Engineer: The target is the transposase InsH N-terminal domain-containing protein from Clostridium: MNYICGDDREQIRVESIEDYVEKDNEIRVIDKIVDYMNLKSMGFITGNNEAVGRPKFDPKDLLKLYIYGYFNGIRSSRKLSKQCVINKEVIWLTKGLQPKYRVIADFRKNHVEYLEKVFKCFVSYCIELGLYGKELIVVDGTKLEASASKRKHYSRNKL

The starting nanobody, numbered sequentially along its chain, is: QVQLQESGGGLVQAGGSLRLSCAASGTKLRLYIMGWYRQAPGKEREFVATILGKRMANYADSVKGRFTISRDNAKNTVYLQMNSLKPEDTAVYYCAVEHFLNPDDSYWGQGTQVTVSS

Backbone model:
């Protein structure tokens, strides 16, 4: 009786973050549309400048993370921060950035009025492109499962 | 097969305006980024403007505030309104389209000459 075997955990692999998601992965819609949105014209604030010279995350990256969380029912800043570590789709979306939960919470607090507007605009752009509800993103938080294999997403870390 | 046809180029004095059009045939381009690039003699082709959907436009810094990209999905056409033209805008202008999720699905037009005299 032969079992399908996993690799040795010490085996070296060569991969890039781009390899984490398939070309047809729905997370690419979030990435592309946010990149094309004119966030400044919507009143989007570039961040809280409490300390001069302190590095800050790009508001676009935090917004992508927030939109991902919204569509996937991940509302806690602590849970969303954990996704940046364990979830390959989120690692791809944030380009490996790992904001701590307080950074995410502060972003939410500082942009309360604009996040709803930005989310509605994001959905409006998806509808304009014909992507709403059928092909890539489901507004009610239910995600349509593509036929793509879970093996390509390195889901071994999920518990 | 997608074909792109540019029109609206020509000779204009500095400070003048032109409107370029690019009509696509062969497929509907709703899910495509549509854009304009230009190439002056002896120089590399450079980005001018792109648009995704009707409202998501991006511009090169050198044309921002002077050029406006728009599209008409019913006519399968993208436009470039060029105002306050400068001699430095002289180039062959190319229309290009690219599927927003699959950049290998892309097409280029033949180009149209824009000449801005001083």
């Amino acid at each position: 009786m032969n079992y399908i075997c996993g690799d040795d955990r010490e085996q070296i692999r060569v991969e890039s973050i781009e390899d984490y998601v398939e070309k047809d992965n729905e997370i690419r819609v979030i990435d592309k549309i946010v990149d094309y949105m004119n966030l400044k014209s919507m009143g989007f604030i570039t961040g809280n400048n409490e300390a001069v010279g302190r590095p800050k995350f790009d508001p676009k990256d935090l917004l992508k993370l927030y939109i991902y969380g919204y569509f996937n029912g991940i509302r806690s800043s602590r849970k969303l921060s954990k996704q940046c570590v364990i979830n390959k789709e989120v690692i791809w979306l944030t380009k490996g950035l790992q904001p701590k939960y307080r950074v995410i919470a502060d972003f939410r607090k500082n942009h309360v009025e604009y996040l709803e507007k930005v989310f509605k605009c994001f959905v409006s752009y998806c509808i304009e492109l014909g992507l709403y509800g059928k092909e890539l993103i489901v507004v009610d938080g239910t995600k349509l499962e593509a036929s793509a294999s879970k093996r390509k997403h390195y889901s071994r870390n999920k518990l | 097969q997608v074909q792109l046809q540019e029109s609206g180029g020509g000779l204009v004095q500095a400070g003048g305006s032109l409107r370029l059009s690019c009509a696509a045939s062969g497929t509907k381009l709703r899910l495509y980024i549509m854009g304009w690039y230009r190439q002056a003699p002896g120089k590399e082709r450079e980005f001018v403007a792109t648009i995704l959907g009707k409202r998501m436009a991006n511009y090169a810094d050198s044309v921002k505030g002077r050029f406006t990209i728009s599209r008409d999905n019913a006519k399968n056409t993208v436009y470039l309104q060029m105002n306050s033209l400068k001699p430095e805008d002289t180039a062959v202008y190319y229309c290009a389209v690219e599927h927003f999720l699959n950049p290998d699905d892309s097409y280029w037009g033949q180009g149209t000459q824009v000449t801005v005299s001083s």

Analyst: Every structure and effect on binding here is computed by a model rather than measured.

Engineer: The binder's I33, in CDR1, rests against the target's Y36. Is I33L likely to hurt the interaction?

Analyst: Yes, it likely does, and the starting design remains the current lead. The model cannot place this candidate reliably. Leucine is the same size but branches farther from the backbone, so shape may matter here.

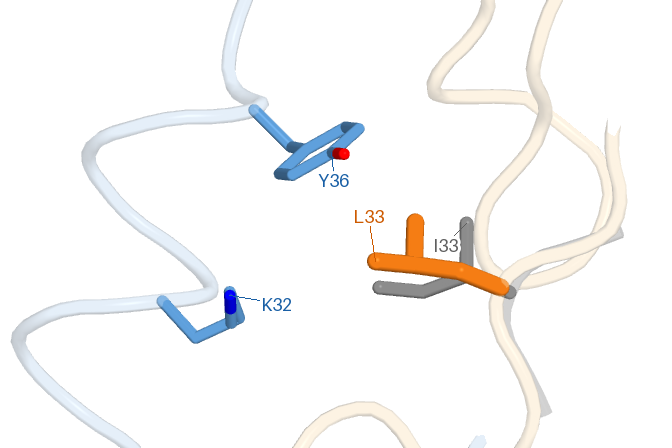
Close-up of I33L near target K32 and Y36, with the old side chain gray, the new one orange and target residues blue. The close-ups each come from a single predicted structure, whose polar contacts are dashed; the text counts only contacts that most of the models share.

Engineer: A57, in CDR2, has no consistent contact with the target. If the current lead acquires A57T, which way does binding move?

Analyst: Probably nowhere, so it is not kept. T57 only grazes the target's Y36, and binder M56 picks up target L129, with no evident benefit.

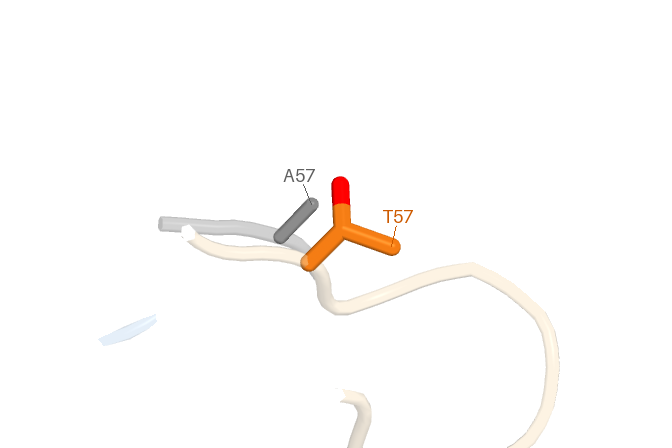
Close-up of A57T, with no target residue near enough to be drawn.

Engineer: F100, in CDR3, lies against the target's V29, K32 and L131. Can F100I be regarded as beneficial?

Analyst: Yes, the prediction improves, making this the current lead. I100 keeps only the K32 contact, but binder T50 now meets target Y36, and binder E98 forms a salt bridge with K32. A smaller hydrophobic side chain may let its neighbors settle closer.

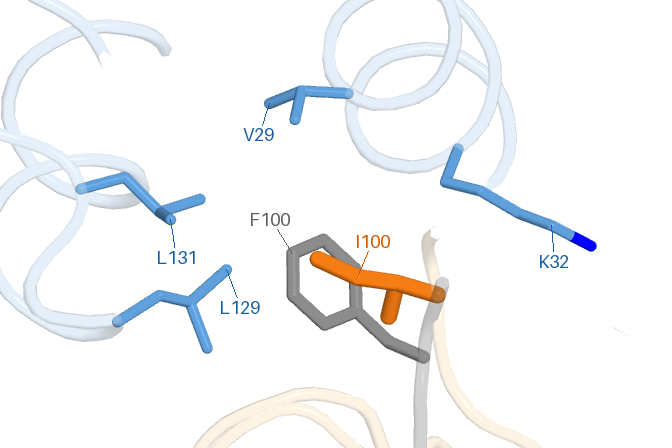
Close-up of F100I with target V29, K32, L129 and L131.

Engineer: R30, in CDR1, leans on the target's L129 and hydrogen-bonds to its backbone. Would R30Y weaken the interaction?

Analyst: Yes, predicted binding falls sharply, with no dependable pose, so R30 stays. A rigid ring probably cannot reproduce arginine's flexible reach to that backbone.

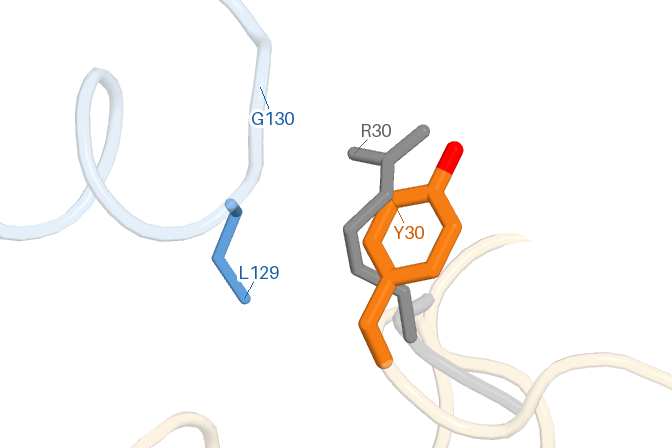
Close-up of R30Y with target L129 and G130.

Engineer: M56, in CDR2, contacts the target's Y36 and Y125. In CDR3, P103 brushes target K23 and R28, while D104 forms a salt bridge with K23. Where does M56I/P103I/D104R take binding?

Analyst: Far downward, most likely, and the candidate is dropped. Its placement is uncertain. Arginine could repel K23, and losing proline could loosen the loop, but no single substitution can be blamed.

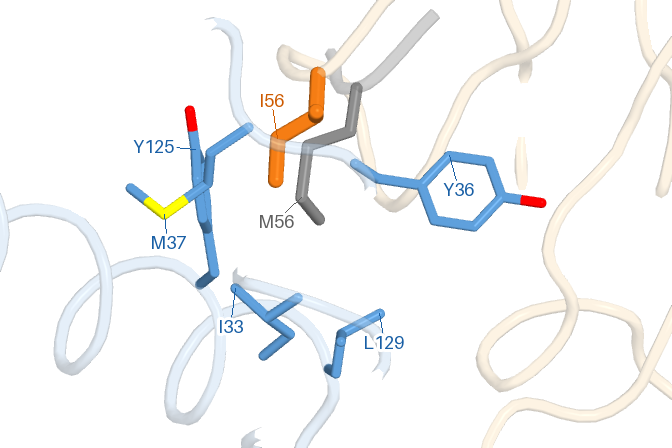
Close-up of M56I with target I33, Y36, M37, Y125 and L129.

Engineer: The current lead's I100 sits against the target's K32. Is I100T beneficial?

Analyst: No, it is predicted to be very detrimental, and I100 stays. No convincing pose emerges. Threonine is also branched, but smaller and polar, which suggests this position needs enough hydrophobic surface.

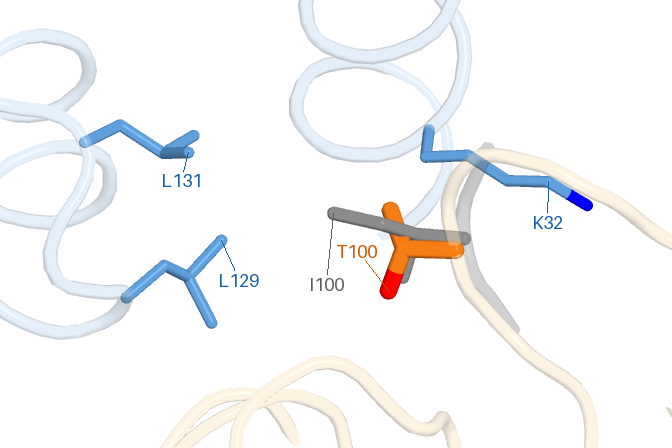
Close-up of I100T with target K32, L129 and L131.

Engineer: N58, in CDR2, now only skims the target's D35 and Y36. Is N58K likely to do harm?

Analyst: No, it should actually help, and it joins the current lead. K58 hydrogen-bonds to the D35 backbone and lies along Y36. Lysine's length plausibly closes a gap that asparagine leaves.

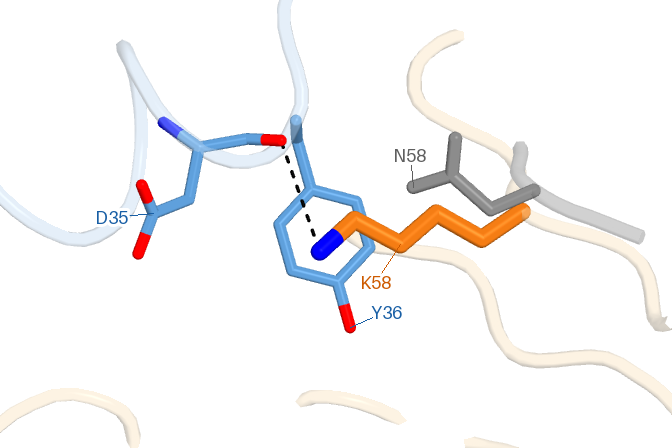
Close-up of N58K with target D35 and Y36.

Engineer: G53, also in CDR2, makes glancing contact with the target's E128 and L129. Which way would G53F move binding?

Analyst: Steeply down, most likely, so glycine stays. The model finds no trustworthy arrangement. There may be no room for a ring, or the loop may need glycine's backbone freedom.

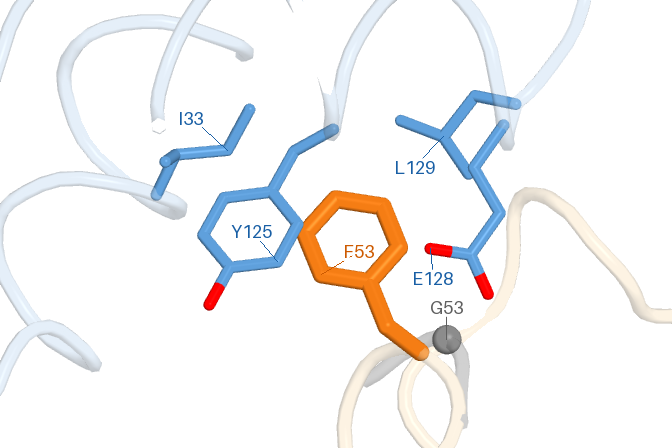
Close-up of G53F with target I33, Y125, E128 and L129.

Engineer: L31, in CDR1, touches the target's L131. Does L31F count as a gain?

Analyst: No, it is a large predicted loss and is discarded. F31 loses L131 and hardly reaches target L129, although binder I100 firms up against target K32. The ring seems to fit these leucines poorly.

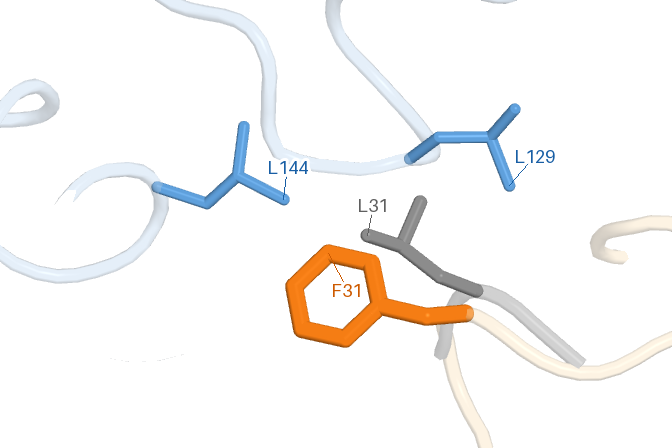
Close-up of L31F with target L129 and L144, the old binder laid onto the new pose.

Engineer: R55, in CDR2, hydrogen-bonds to the target's S124, rests on Y125 and forms a salt bridge with E128. Binder I100 lightly touches target R28, V29, K32 and L131, and binder D104 pairs with K23. Would R55Y/I100L/D104E hurt?

Analyst: Yes, it likely would, so the current lead stands. Y55 makes no lasting contact, whereas L100 meets K32 and E104 preserves the salt bridge. Losing arginine's interactions is the likeliest cause, though the substitutions are not separated.

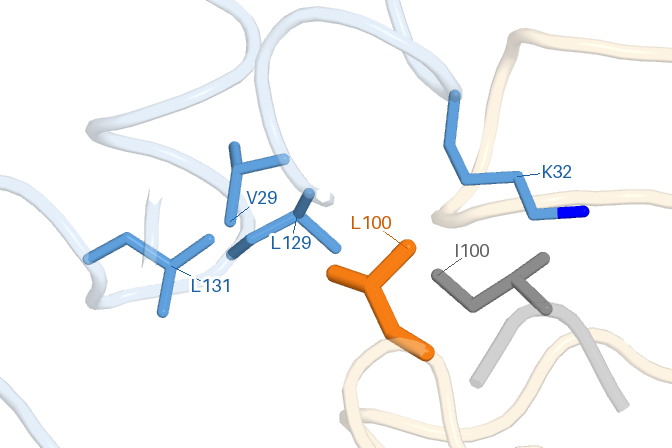
Close-up of I100L with target V29, K32, L129 and L131.

Engineer: M56 still contacts the target's Y36 and Y125. What happens to binding with M56W?

Analyst: It is expected to drop heavily, and the candidate is set aside. W56 touches both tyrosines and adds a hydrogen bond to Y125, while binder L52 reaches target I33. However, binder R55 loses target S124 and Y125, so the bulky ring may be displacing a valuable neighbor.

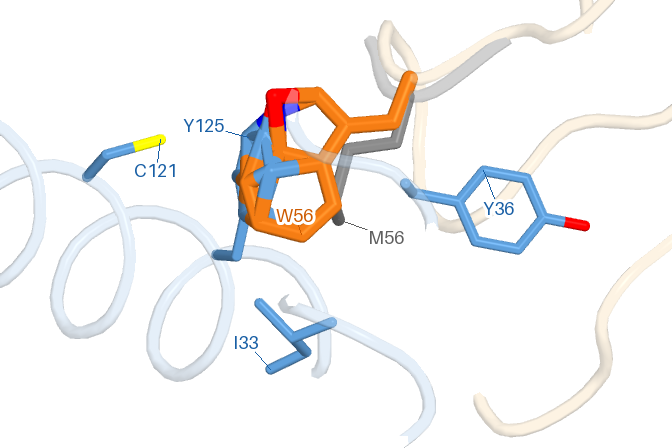
Close-up of M56W with target I33, Y36, C121 and Y125, the old binder laid onto the new pose.

Engineer: A57 still has no stable contact. Is A57T beneficial on the current lead, which now carries I100 and K58?

Analyst: Yes, this time the prediction improves, and it is carried forward. T57 again only grazes the target's Y36, while binder M56 gains target I33. The effect may be indirect and depend on the surrounding residues, but the contacts do not clearly explain it.

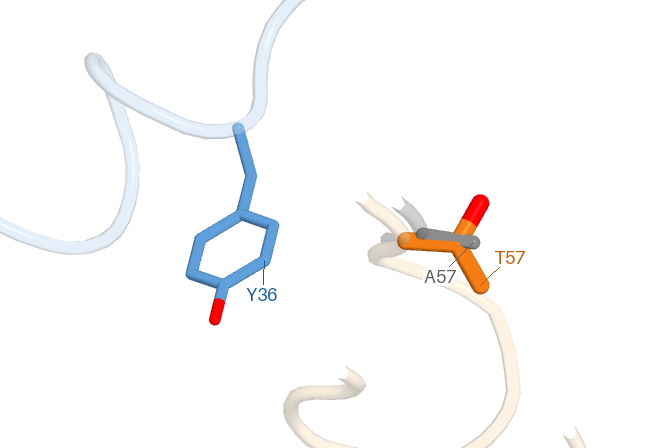
Close-up of A57T with target Y36.

Engineer: The binder's I33 now rests against target K32 and Y36. Is I33T likely to hurt?

Analyst: No, the interaction probably stays the same, and I33 is retained. T33 keeps only Y36, while binder T50 gains contact with Y36 and binder I100 with K32. Given the leucine result, branching next to the backbone may matter more here than hydrophobicity.

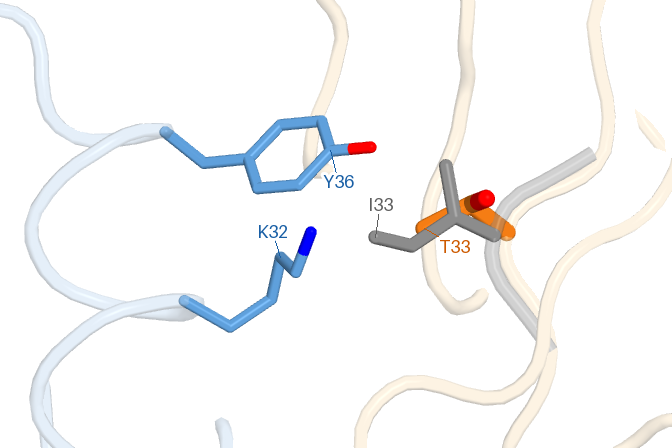
Close-up of I33T with target K32 and Y36.

Engineer: K28, in CDR1, has no regular partner. M56 contacts the target's I33, Y36, Y125 and L129, and N102, in CDR3, touches target K23. Which direction does K28N/M56L/N102R move binding?

Analyst: Upward, most likely, and this candidate becomes the current lead. N28 remains free, L56 nestles against target Y36, M37 and Y125, and R102 forms a salt bridge with target D24. Binder T50 also gains Y36, and L52 gains target K32 and I33. The new charge pair and snug hydrophobic fit could both help, but neither can be credited alone.

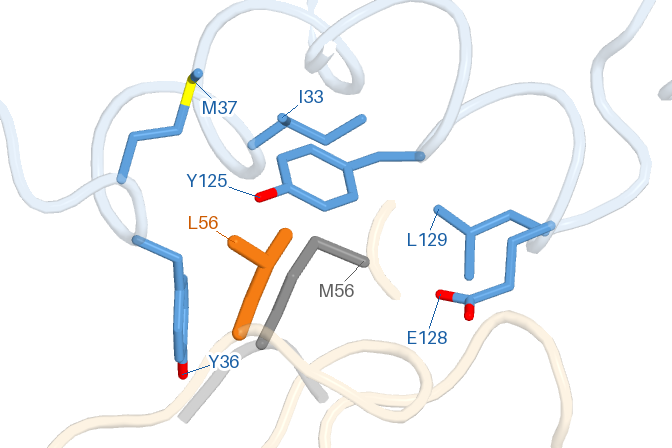
Close-up of M56L with target I33, Y36, M37, Y125, E128 and L129.

Engineer: K54, in CDR2, lies against the target's E128 and hydrogen-bonds to it through its own backbone. Is K54E beneficial?

Analyst: No, it is predicted to be inconsequential, so K54 stays. E54 brings a like charge near E128 but keeps the hydrogen bond. The backbone probably matters more than the side chain here.

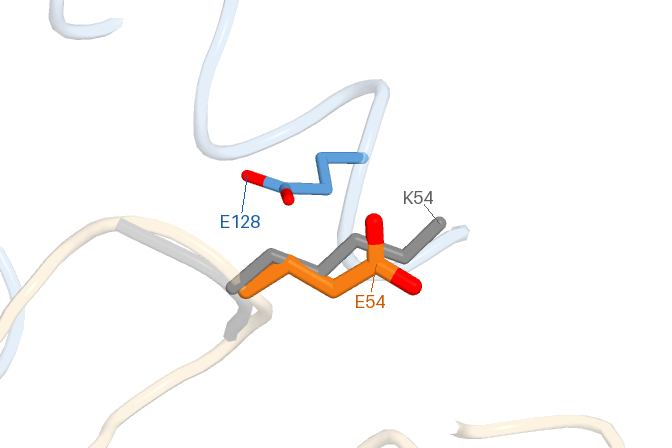
Close-up of K54E with target E128.

Engineer: E98, in CDR3, forms a salt bridge with the target's K32. Would E98D hurt the interaction?

Analyst: No, predicted binding is about the same, and E98 is retained. The shorter D98 makes no sustained contact, suggesting that this bridge contributes little.

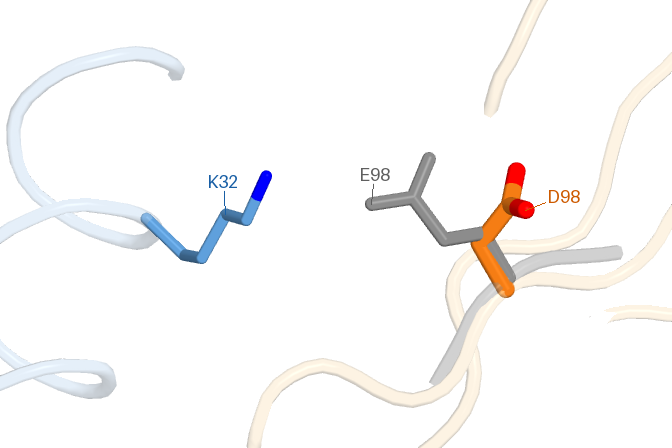
Close-up of E98D with target K32.

Engineer: Which design is best overall?

Analyst: The one carrying K28N/M56L/A57T/N58K/F100I/N102R, with a confidently modelled interface and far better predicted binding than the start: QVQLQESGGGLVQAGGSLRLSCAASGTNLRLYIMGWYRQAPGKEREFVATILGKRLTKYADSVKGRFTISRDNAKNTVYLQMNSLKPEDTAVYYCAVEHILRPDDSYWGQGTQVTVSS

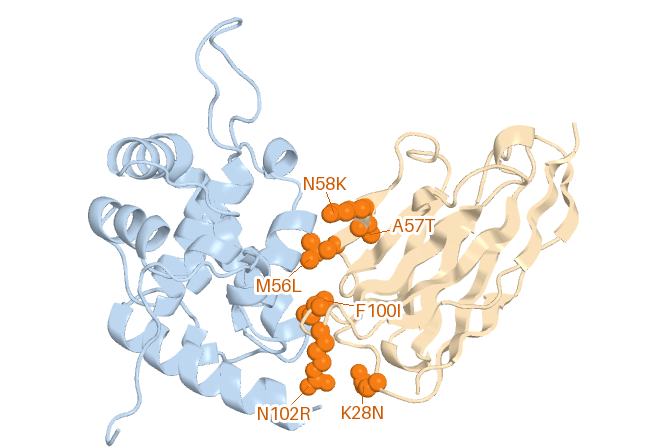
The whole final complex, with the target pale blue, the binder pale orange and side chains that differ from the start as orange spheres.

Engineer: What does this target want from a binder?

Analyst: The predictions favor moderately sized hydrophobic side chains against its patch of I33, Y36, M37, Y125, L129 and L131, supplied by binder L31, L52 and L56. They also favor isoleucine at binder position 100, and isoleucine or threonine at 33.

Around that patch, they favor long, positively charged binder residues: R30 at the target's L129 backbone, R55 at S124, Y125 and E128, and K58 along Y36. In CDR3, the best design pairs R102 with target D24 and D104 with target K23, though neither is tested alone. Binder positions 54 and 98 look more forgiving.

They disfavor the aromatic substitutions tried at binder positions 30, 31, 53 and 56, leucine at 33, threonine at 100, and probably anything that disturbs R55.